# Substitutions in a minibinder against a bacterial acyl-CoA thioesterase

The starting design was a 79-residue minibinder that laid its second strand along a β-strand of its target, a bacterial acyl-CoA thioesterase. All structures and outcomes here were computed, and experiments might tell a different story.

Target: MPTWFQTYRGVVHPWMCDQFGHLNVRFYAHVFDDSGFALWPMAGVGRLVFERLGVHTVVARTETDFRAELPPGRFIAVQSRFEAIGDKSVRYVQQLRDADTEQLHAEQRVVEVFFDPQTRRACPMPEEIRRVLEPLAGD

Starting design: GAAYAVLIAPNPDDDPPTPRLIVYAGANLEDPIEEYDKLSDKDKKRLKKLVKEEFKKAGAELTDLQIELVAIIENVILN

Co-folded model of the target and the binder:
């Protein structure tokens, strides 16, 4: 059973919307970026774990499906879960929903790659992190 | 710049098809090109064929250069 984390909650403000009254694509990106940032510490792999182990990650690929437009005034939430664990990479999925109705408005899949900040080369996921993430990507 | 490719394509699995945005980034890592260059010509052709087929399913026809850039990043991702 995969573990879902609520990695974002917010309101769609009129200033986030385009001239047609719908959430601008760049604010979807903002929401998903904040959600991805929050996923790691909520999973137990926060900034201090990364610092102690001497590794970073970088986003290598995103895939975003826009399912339904968002008008201003909606309360939204993002749920995120780890999907797949590679040797050097991790995949997770993020679902942006109306918090009141649960309607899916957008879904994003992300690939992050572990790297050594000194060499700027991809490196294997540290075993300590792997042990945390494997049960979460689970079943 | 952080992004190598930004592609907009319909998601063919939806009815009606929904817009899909695909972004490749992280190409400033030192090793993606080096690791890709270690692949045999056969493995490079196989990987590029997979990239081409994946994007064709998404409704995109990529140039040969775009296919190779995506393949370089996908090689890192698939490890």
């Amino acid at each position: 059973m995969p573990t879902w984390f609520q990695t974002y909650r917010g309101v769609v403000h009129p200033w986030m919307c385009d001239q047609f009254g719908h959430l601008n694509v760049r604010f979807y990106a903002h929401v998903f970026d904040d959600s991805g940032f929050a996923l790691w510490p909520m999973a137990g792999v926060g900034r201090l774990v990364f610092e102690r182990l001497g590794v970073h990650t970088v986003v290598a690929r995103t895939e975003t499906d826009f399912r339904a437009e968002l008008p201003p005034g909606r309360f939204i939430a993002v749920q995120s879960r780890f999907e797949a664990i590679g040797d050097k990479s991790v995949r997770y999925v993020q679902q942006l929903r109306d918090a009141d109705t649960e309607q899916l408005h957008a879904e994003q899949r992300v690939v992050e790659v572990f790297f050594d900040p000194q060499t700027r080369r991809a490196c294997p996921m540290p075993e300590e992190i792997r042990r945390v993430l494997e049960p979460l990507a689970g079943d | 710049g952080a992004a190598y490719a930004v592609l907009i394509a319909p998601n063919p699995d939806d009815d009606p098809p929904t817009p899909r945005l695909i972004v490749y980034a992280g190409a400033n890592l030192e090793d993606p090109i080096e690791e890709y260059d270690k692949l045999s010509d056969k493995d490079k052709k196989r990987l590029k064929k997979l990239v081409k087929e994946e994007f064709k399913k998404a409704g995109a026809e990529l140039t040969d250069l775009q296919i190779e850039l995506v393949a370089i990043i996908e090689n890192v991702i698939l490890n």

Binder residues P19, L21, V23 and A25 paired through backbone hydrogen bonds with target F66, T64, T62 and A60, respectively. The binder's first and third helices covered a hydrophobic patch formed by target V58, A60, V111, V113 and F115. Salt bridges reached target R61, E63, D65, R67 and R121.

Each mutant was built on and compared with the reference, the best design so far.

## I73S

I73, in the binder's third helix, only grazed target A60. Serine was predicted to weaken binding, and the mutant could not be placed reliably. So marginal a contact hardly explains the loss; isoleucine may have supported the binder's own packing.

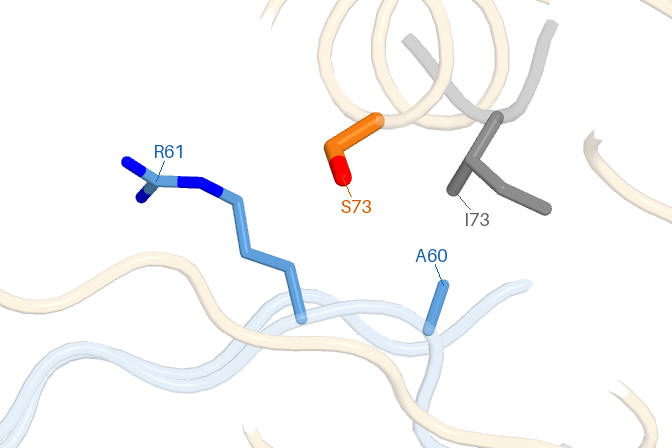
I73S overlaid on the reference pose, with the old side chain gray, the new one orange, and target A60 and R61 blue. In every panel, a dashed line is a polar contact in that particular model; the text goes by what most predictions agree on, which may be fewer bonds.

## Y24Q

On the binder's pairing strand, Y24 lay against target R61 and hydrogen-bonded to it. The substitution was predicted to be deleterious, leaving the pose uncertain. Glutamine can hydrogen-bond, but probably could not replace an aromatic face against arginine.

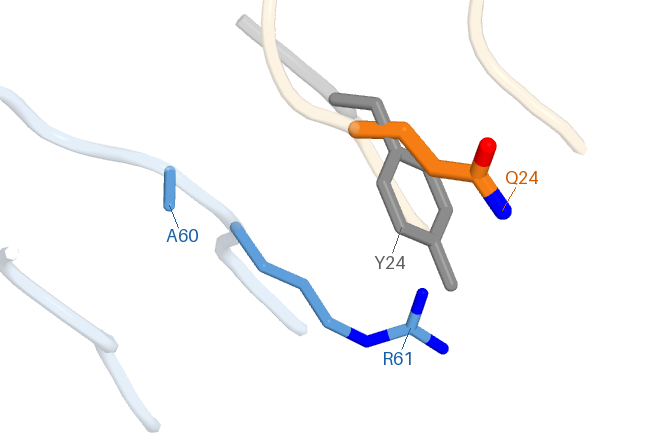
Y24Q with target A60 and R61.

## L29V

L29, in the binder's first helix, nestled against target V58 and F115. Weaker binding was predicted with valine. No dependable pose emerged, though a shorter, β-branched residue plausibly suited both patch and helix less well.

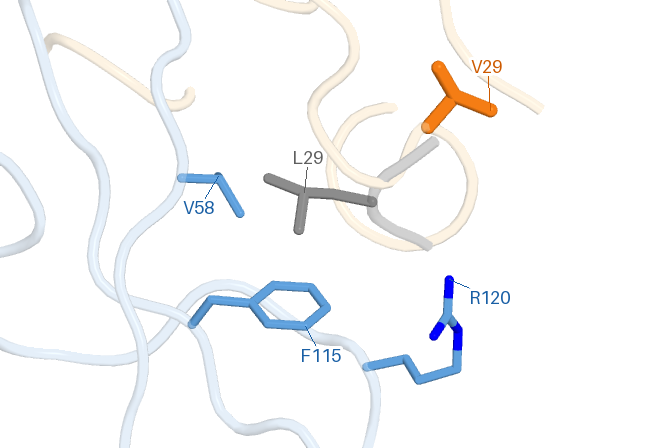
L29V with target V58, F115 and R120.

## L69F and E74S

Binder L69 had no consistent target contact, whereas E74 formed a salt bridge with target R61. Together the substitutions were predicted to be deleterious. The complex was poorly defined; losing the charge pair was a plausible cause, but neither change was tested alone.

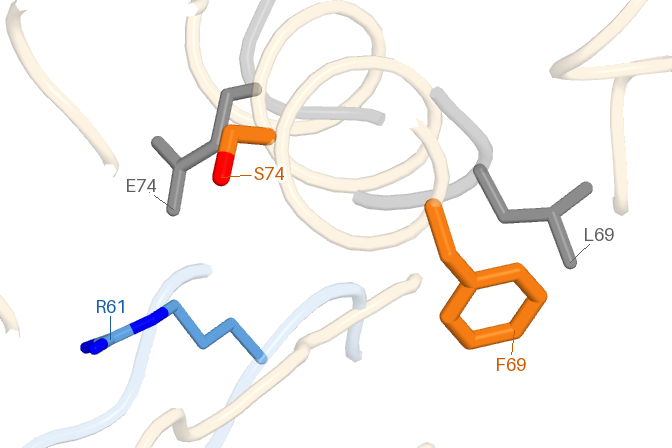
L69F and E74S overlaid on the reference pose, with target R61.

## N11R

The binder's loop residue N11 hydrogen-bonded to target D65. Arginine was predicted to strengthen binding, and this mutant became the reference.

R11 rested against target D65 and formed salt bridges with it and E63, while binder R20 released D65. Binder T18 gained contact with D65 and a hydrogen bond to target R67. Reaching both acids apparently outweighed the nearby positive charges of target R67 and R109.

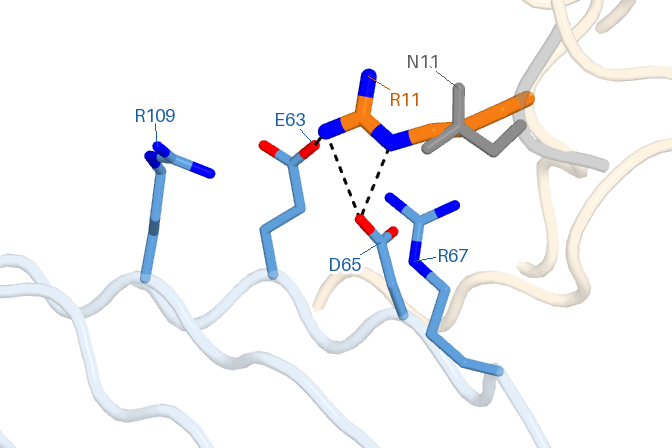
N11R with target E63, D65, R67 and R109.

## Y24I

Isoleucine replaced the binder tyrosine that engaged target R61. It was predicted to weaken binding greatly, and no trustworthy pose remained. Like glutamine, it lacked the ring, and it also offered no side-chain hydrogen bond, suggesting that hydrophobic bulk alone was insufficient.

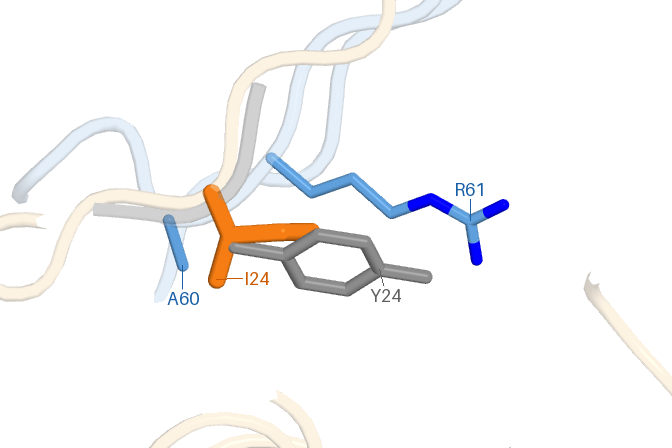
Y24I with target A60 and R61.

## L21K and L29Q

Binder L21 paired with the backbone of target T64, and L29 touched target V58 and F115. The combination was predicted to be strongly deleterious. Its placement was unresolved; polar groups in nonpolar surroundings could have been costly at either position.

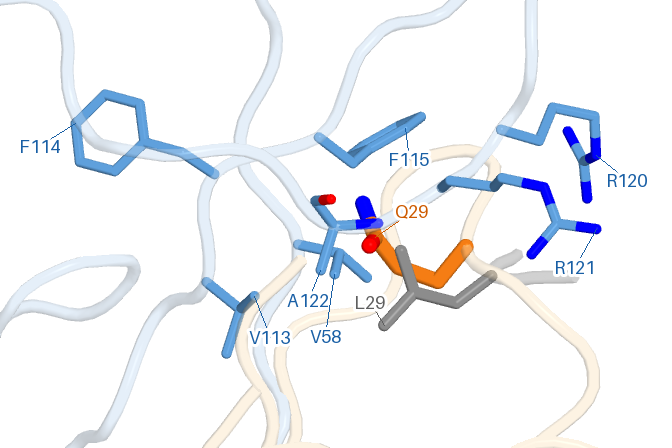
L29Q overlaid on the reference pose, with target residues including V58, V113 and F115.

## Y24N and I77L

Binder Y24 engaged target R61, while I77 contacted target A60, R61 and V111 and hydrogen-bonded through its backbone to S89. Much weaker binding was predicted for this mutant, which had no settled pose. Earlier results made tyrosine loss a likely contributor, leaving leucine's share unknown.

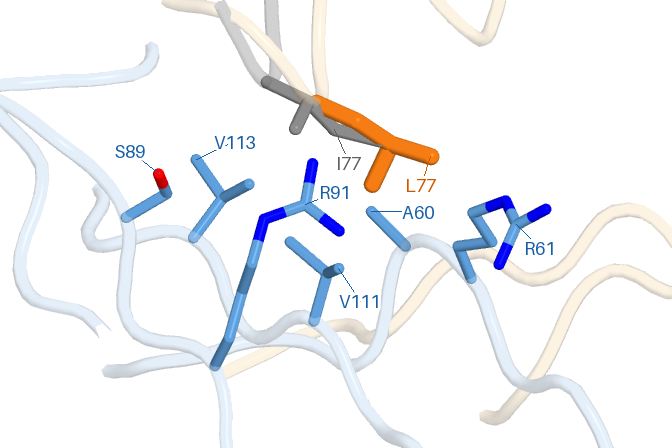
I77L overlaid on the reference pose, with target residues including A60, R61, S89 and V111.

## I22T and N28Q

Binder I22 leaned on target E63; binder N28 touched target V58 and made a backbone hydrogen bond to R120. The pair was predicted to weaken binding, with no reliable geometry. Threonine's smaller nonpolar surface might have mattered, but so might the longer glutamine.

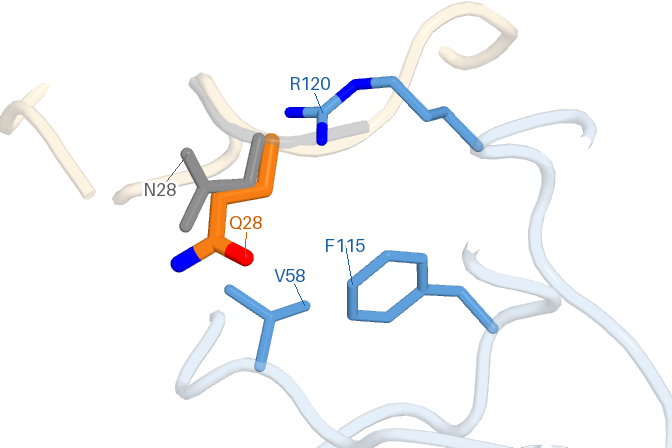
N28Q with target V58, F115 and R120.

## I77F

The binder's I77 sat among target A60, R61 and V111. Phenylalanine was predicted to be deleterious. The pose was doubtful, perhaps because a rigid ring fitted poorly into the space isoleucine had occupied.

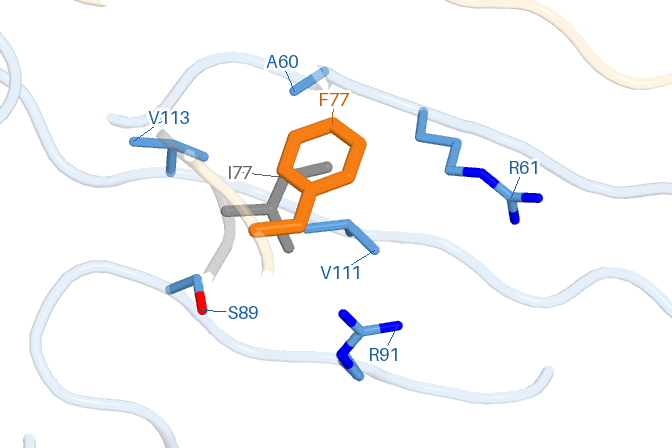
I77F with target residues including A60, R61, V111 and V113.

## N28D

This substitution put a charge on binder N28, which touched target V58 and R120. It was predicted to be neutral and was not kept. Aspartate preserved the V58 contact and the backbone hydrogen bond to R120, neither of which seemed to require the side-chain amide.

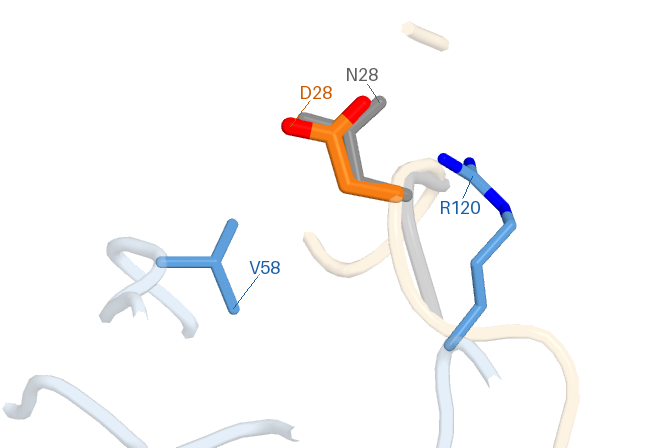
N28D with target V58 and R120.

## I22A

Binder I22, lying against target E63, was cut back to alanine. The prediction was a severe weakening of binding, without a credible pose. Alanine probably sacrificed both packing surface and isoleucine's preference for a β-strand.

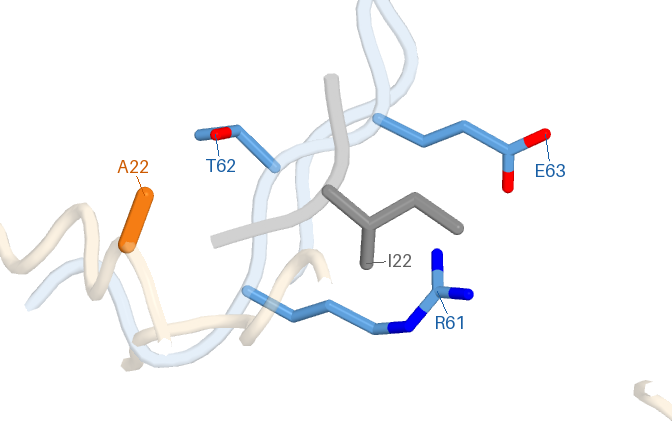
I22A overlaid on the reference pose, with target R61, T62 and E63.

## L21M

Binder L21 met the target only through backbone pairing with T64. Methionine was predicted to be beneficial and joined R11 in the reference. The pairing survived, and both M21 and binder P19 now pressed against target F66. The flexible side chain may have let this end of the strand settle more snugly against the ring.

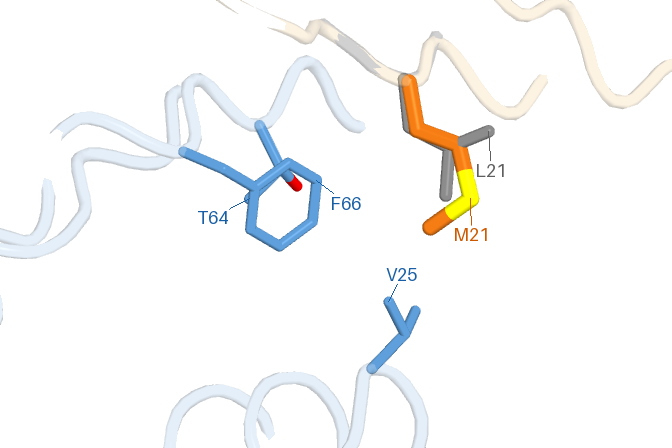
L21M with target V25, T64 and F66.

## N28D alongside M21

Binder N28 now contacted target V58, F115 and R120, hydrogen-bonding to R120 through both backbone and side chain. Aspartate was again predicted to be neutral, so asparagine stayed. D28 retained only the V58 contact and backbone bond, while binder M21 gained contact with target V25. The lost interactions were presumably minor or offset.

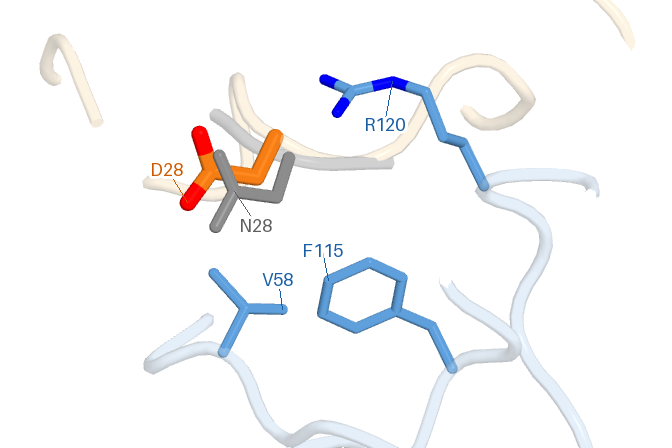
N28D with target V58, F115 and R120.

## L7F and V76Y

L7, in the binder's first strand, had no persistent target contact; V76, in its third helix, touched target V113. This mutant was predicted to strengthen binding greatly, and both substitutions entered the reference.

Y76 spanned target K88, V113 and A122, with a backbone hydrogen bond to K88. Binder G26 extended the strand pairing to target V59, and binder A27 met target V58 as L29 left V58 and F115. Tyrosine's broader coverage seemed the likelier cause, but F7, still without steady target contact, could have helped through the fold.

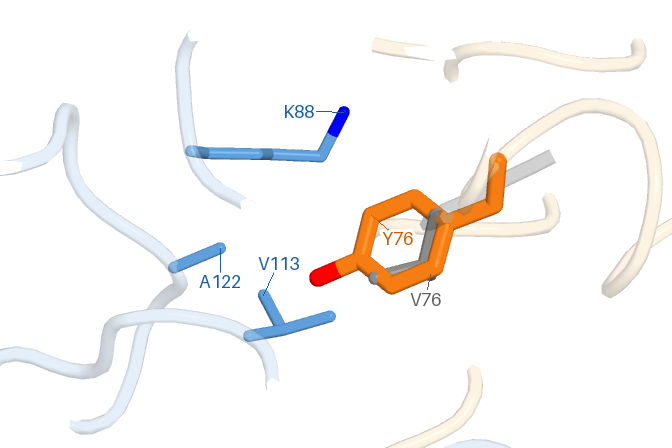
V76Y with target K88, V113 and A122.

## M21L and N28G

Binder M21 paired with target T64 and touched F66, while binder N28 hydrogen-bonded to the backbone of target R120. The two substitutions were predicted to be deleterious together.

Leucine kept both of methionine's contacts here, so reaching F66 was not unique to methionine. G28 bonded to R120 through its own backbone. Binder L29 regained target V58 and F115, but A27 lost V58, and binder D31 lost its salt bridge to target R121. Glycine may have loosened the loop, although its effect was not isolated.

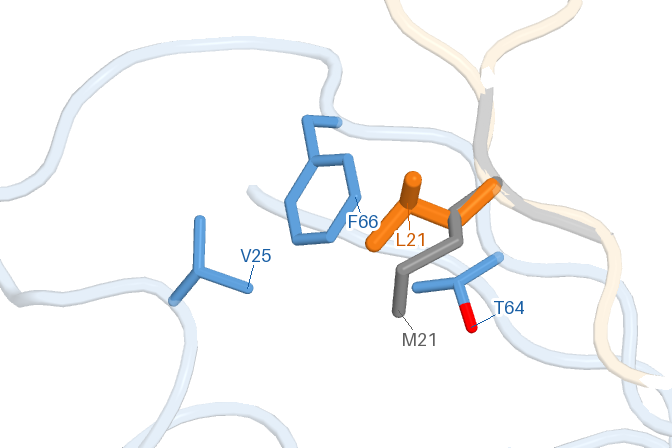
M21L with target V25, T64 and F66.

## P19Q

Just before the pairing strand, binder P19 lay against target F66 and hydrogen-bonded to its backbone. Glutamine was predicted to weaken binding sharply. The backbone bond persisted without the packing; binder R11 lost its salt bridge to target E63, and T18 its hydrogen bond to target R67, although other contacts formed. Proline's rigidity probably organized this loop.

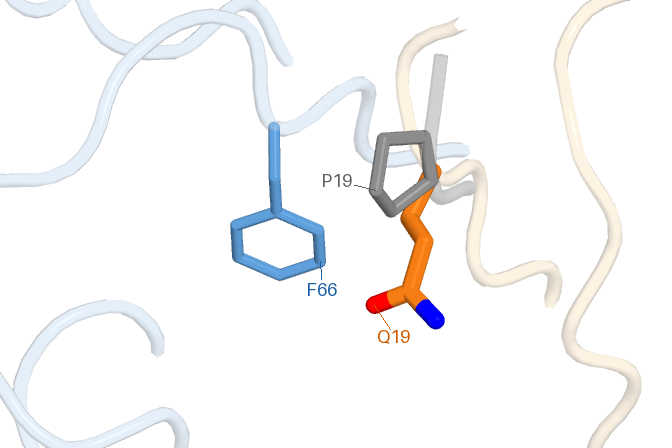
P19Q with target F66.

## I77F alongside Y76

Binder I77 now touched target R61 and V111 and retained its backbone bond to S89. Phenylalanine was predicted to be highly deleterious. It exchanged those contacts for target A60 and V113, and binder G26 lost its pairing with target V59. The ring seemed to disturb the neighboring strand's seating.

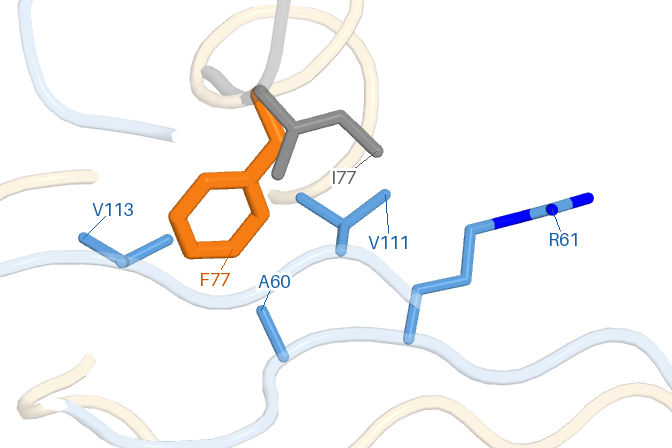
I77F with target A60, R61, V111 and V113.

## N79Q

The binder's terminal N79 made a backbone hydrogen bond with target D87. Glutamine was predicted to leave binding essentially unchanged and was not adopted. It added a backbone bond with target K88, while binder E35 lost its salt bridge to that lysine, possibly an even trade.

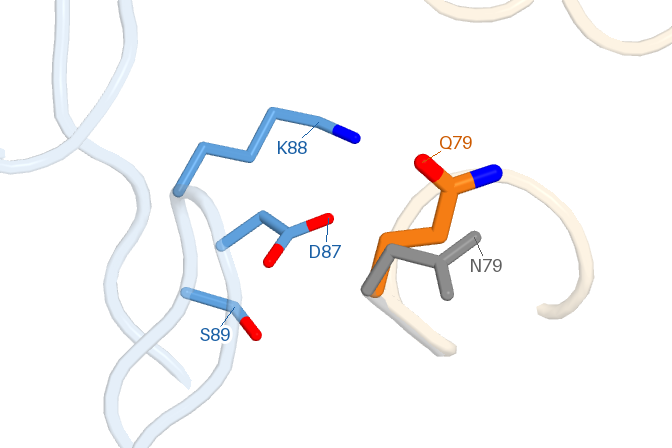
N79Q with target D87, K88 and S89.

## The resulting design

The best design carried L7F, N11R, L21M and V76Y. It was predicted to bind far more strongly than the starting design, with a confidently modelled interface.

Final design: GAAYAVFIAPRPDDDPPTPRMIVYAGANLEDPIEEYDKLSDKDKKRLKKLVKEEFKKAGAELTDLQIELVAIIENYILN

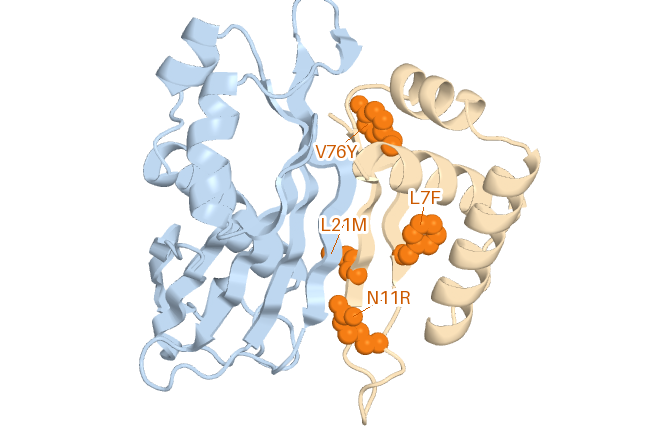
The final complex, with the target pale blue, the binder pale orange, and side chains differing from the start as orange spheres.

## What the target wanted

The predictions favored backbone pairing of binder residues 19 to 26 along target F66 to V59. Supporting it were rigid P19 and flexible, nonpolar M21 beside target F66, β-branched I22 against target E63, and aromatic Y24 against target R61. A long cation at binder position 11 suited the target's acidic E63 and D65.

In the binder's third helix, they favored isoleucine at 73 and 77, tyrosine at 76 (tested only with F7), and probably an acid at 74 facing target R61. Aspartate at binder position 28 and glutamine at 79 were tolerated without predicted gain. The predictions argued against removing the binder's rings at 19 or 24, shrinking its side chains at 22, 29 or 73, and putting phenylalanine at 77.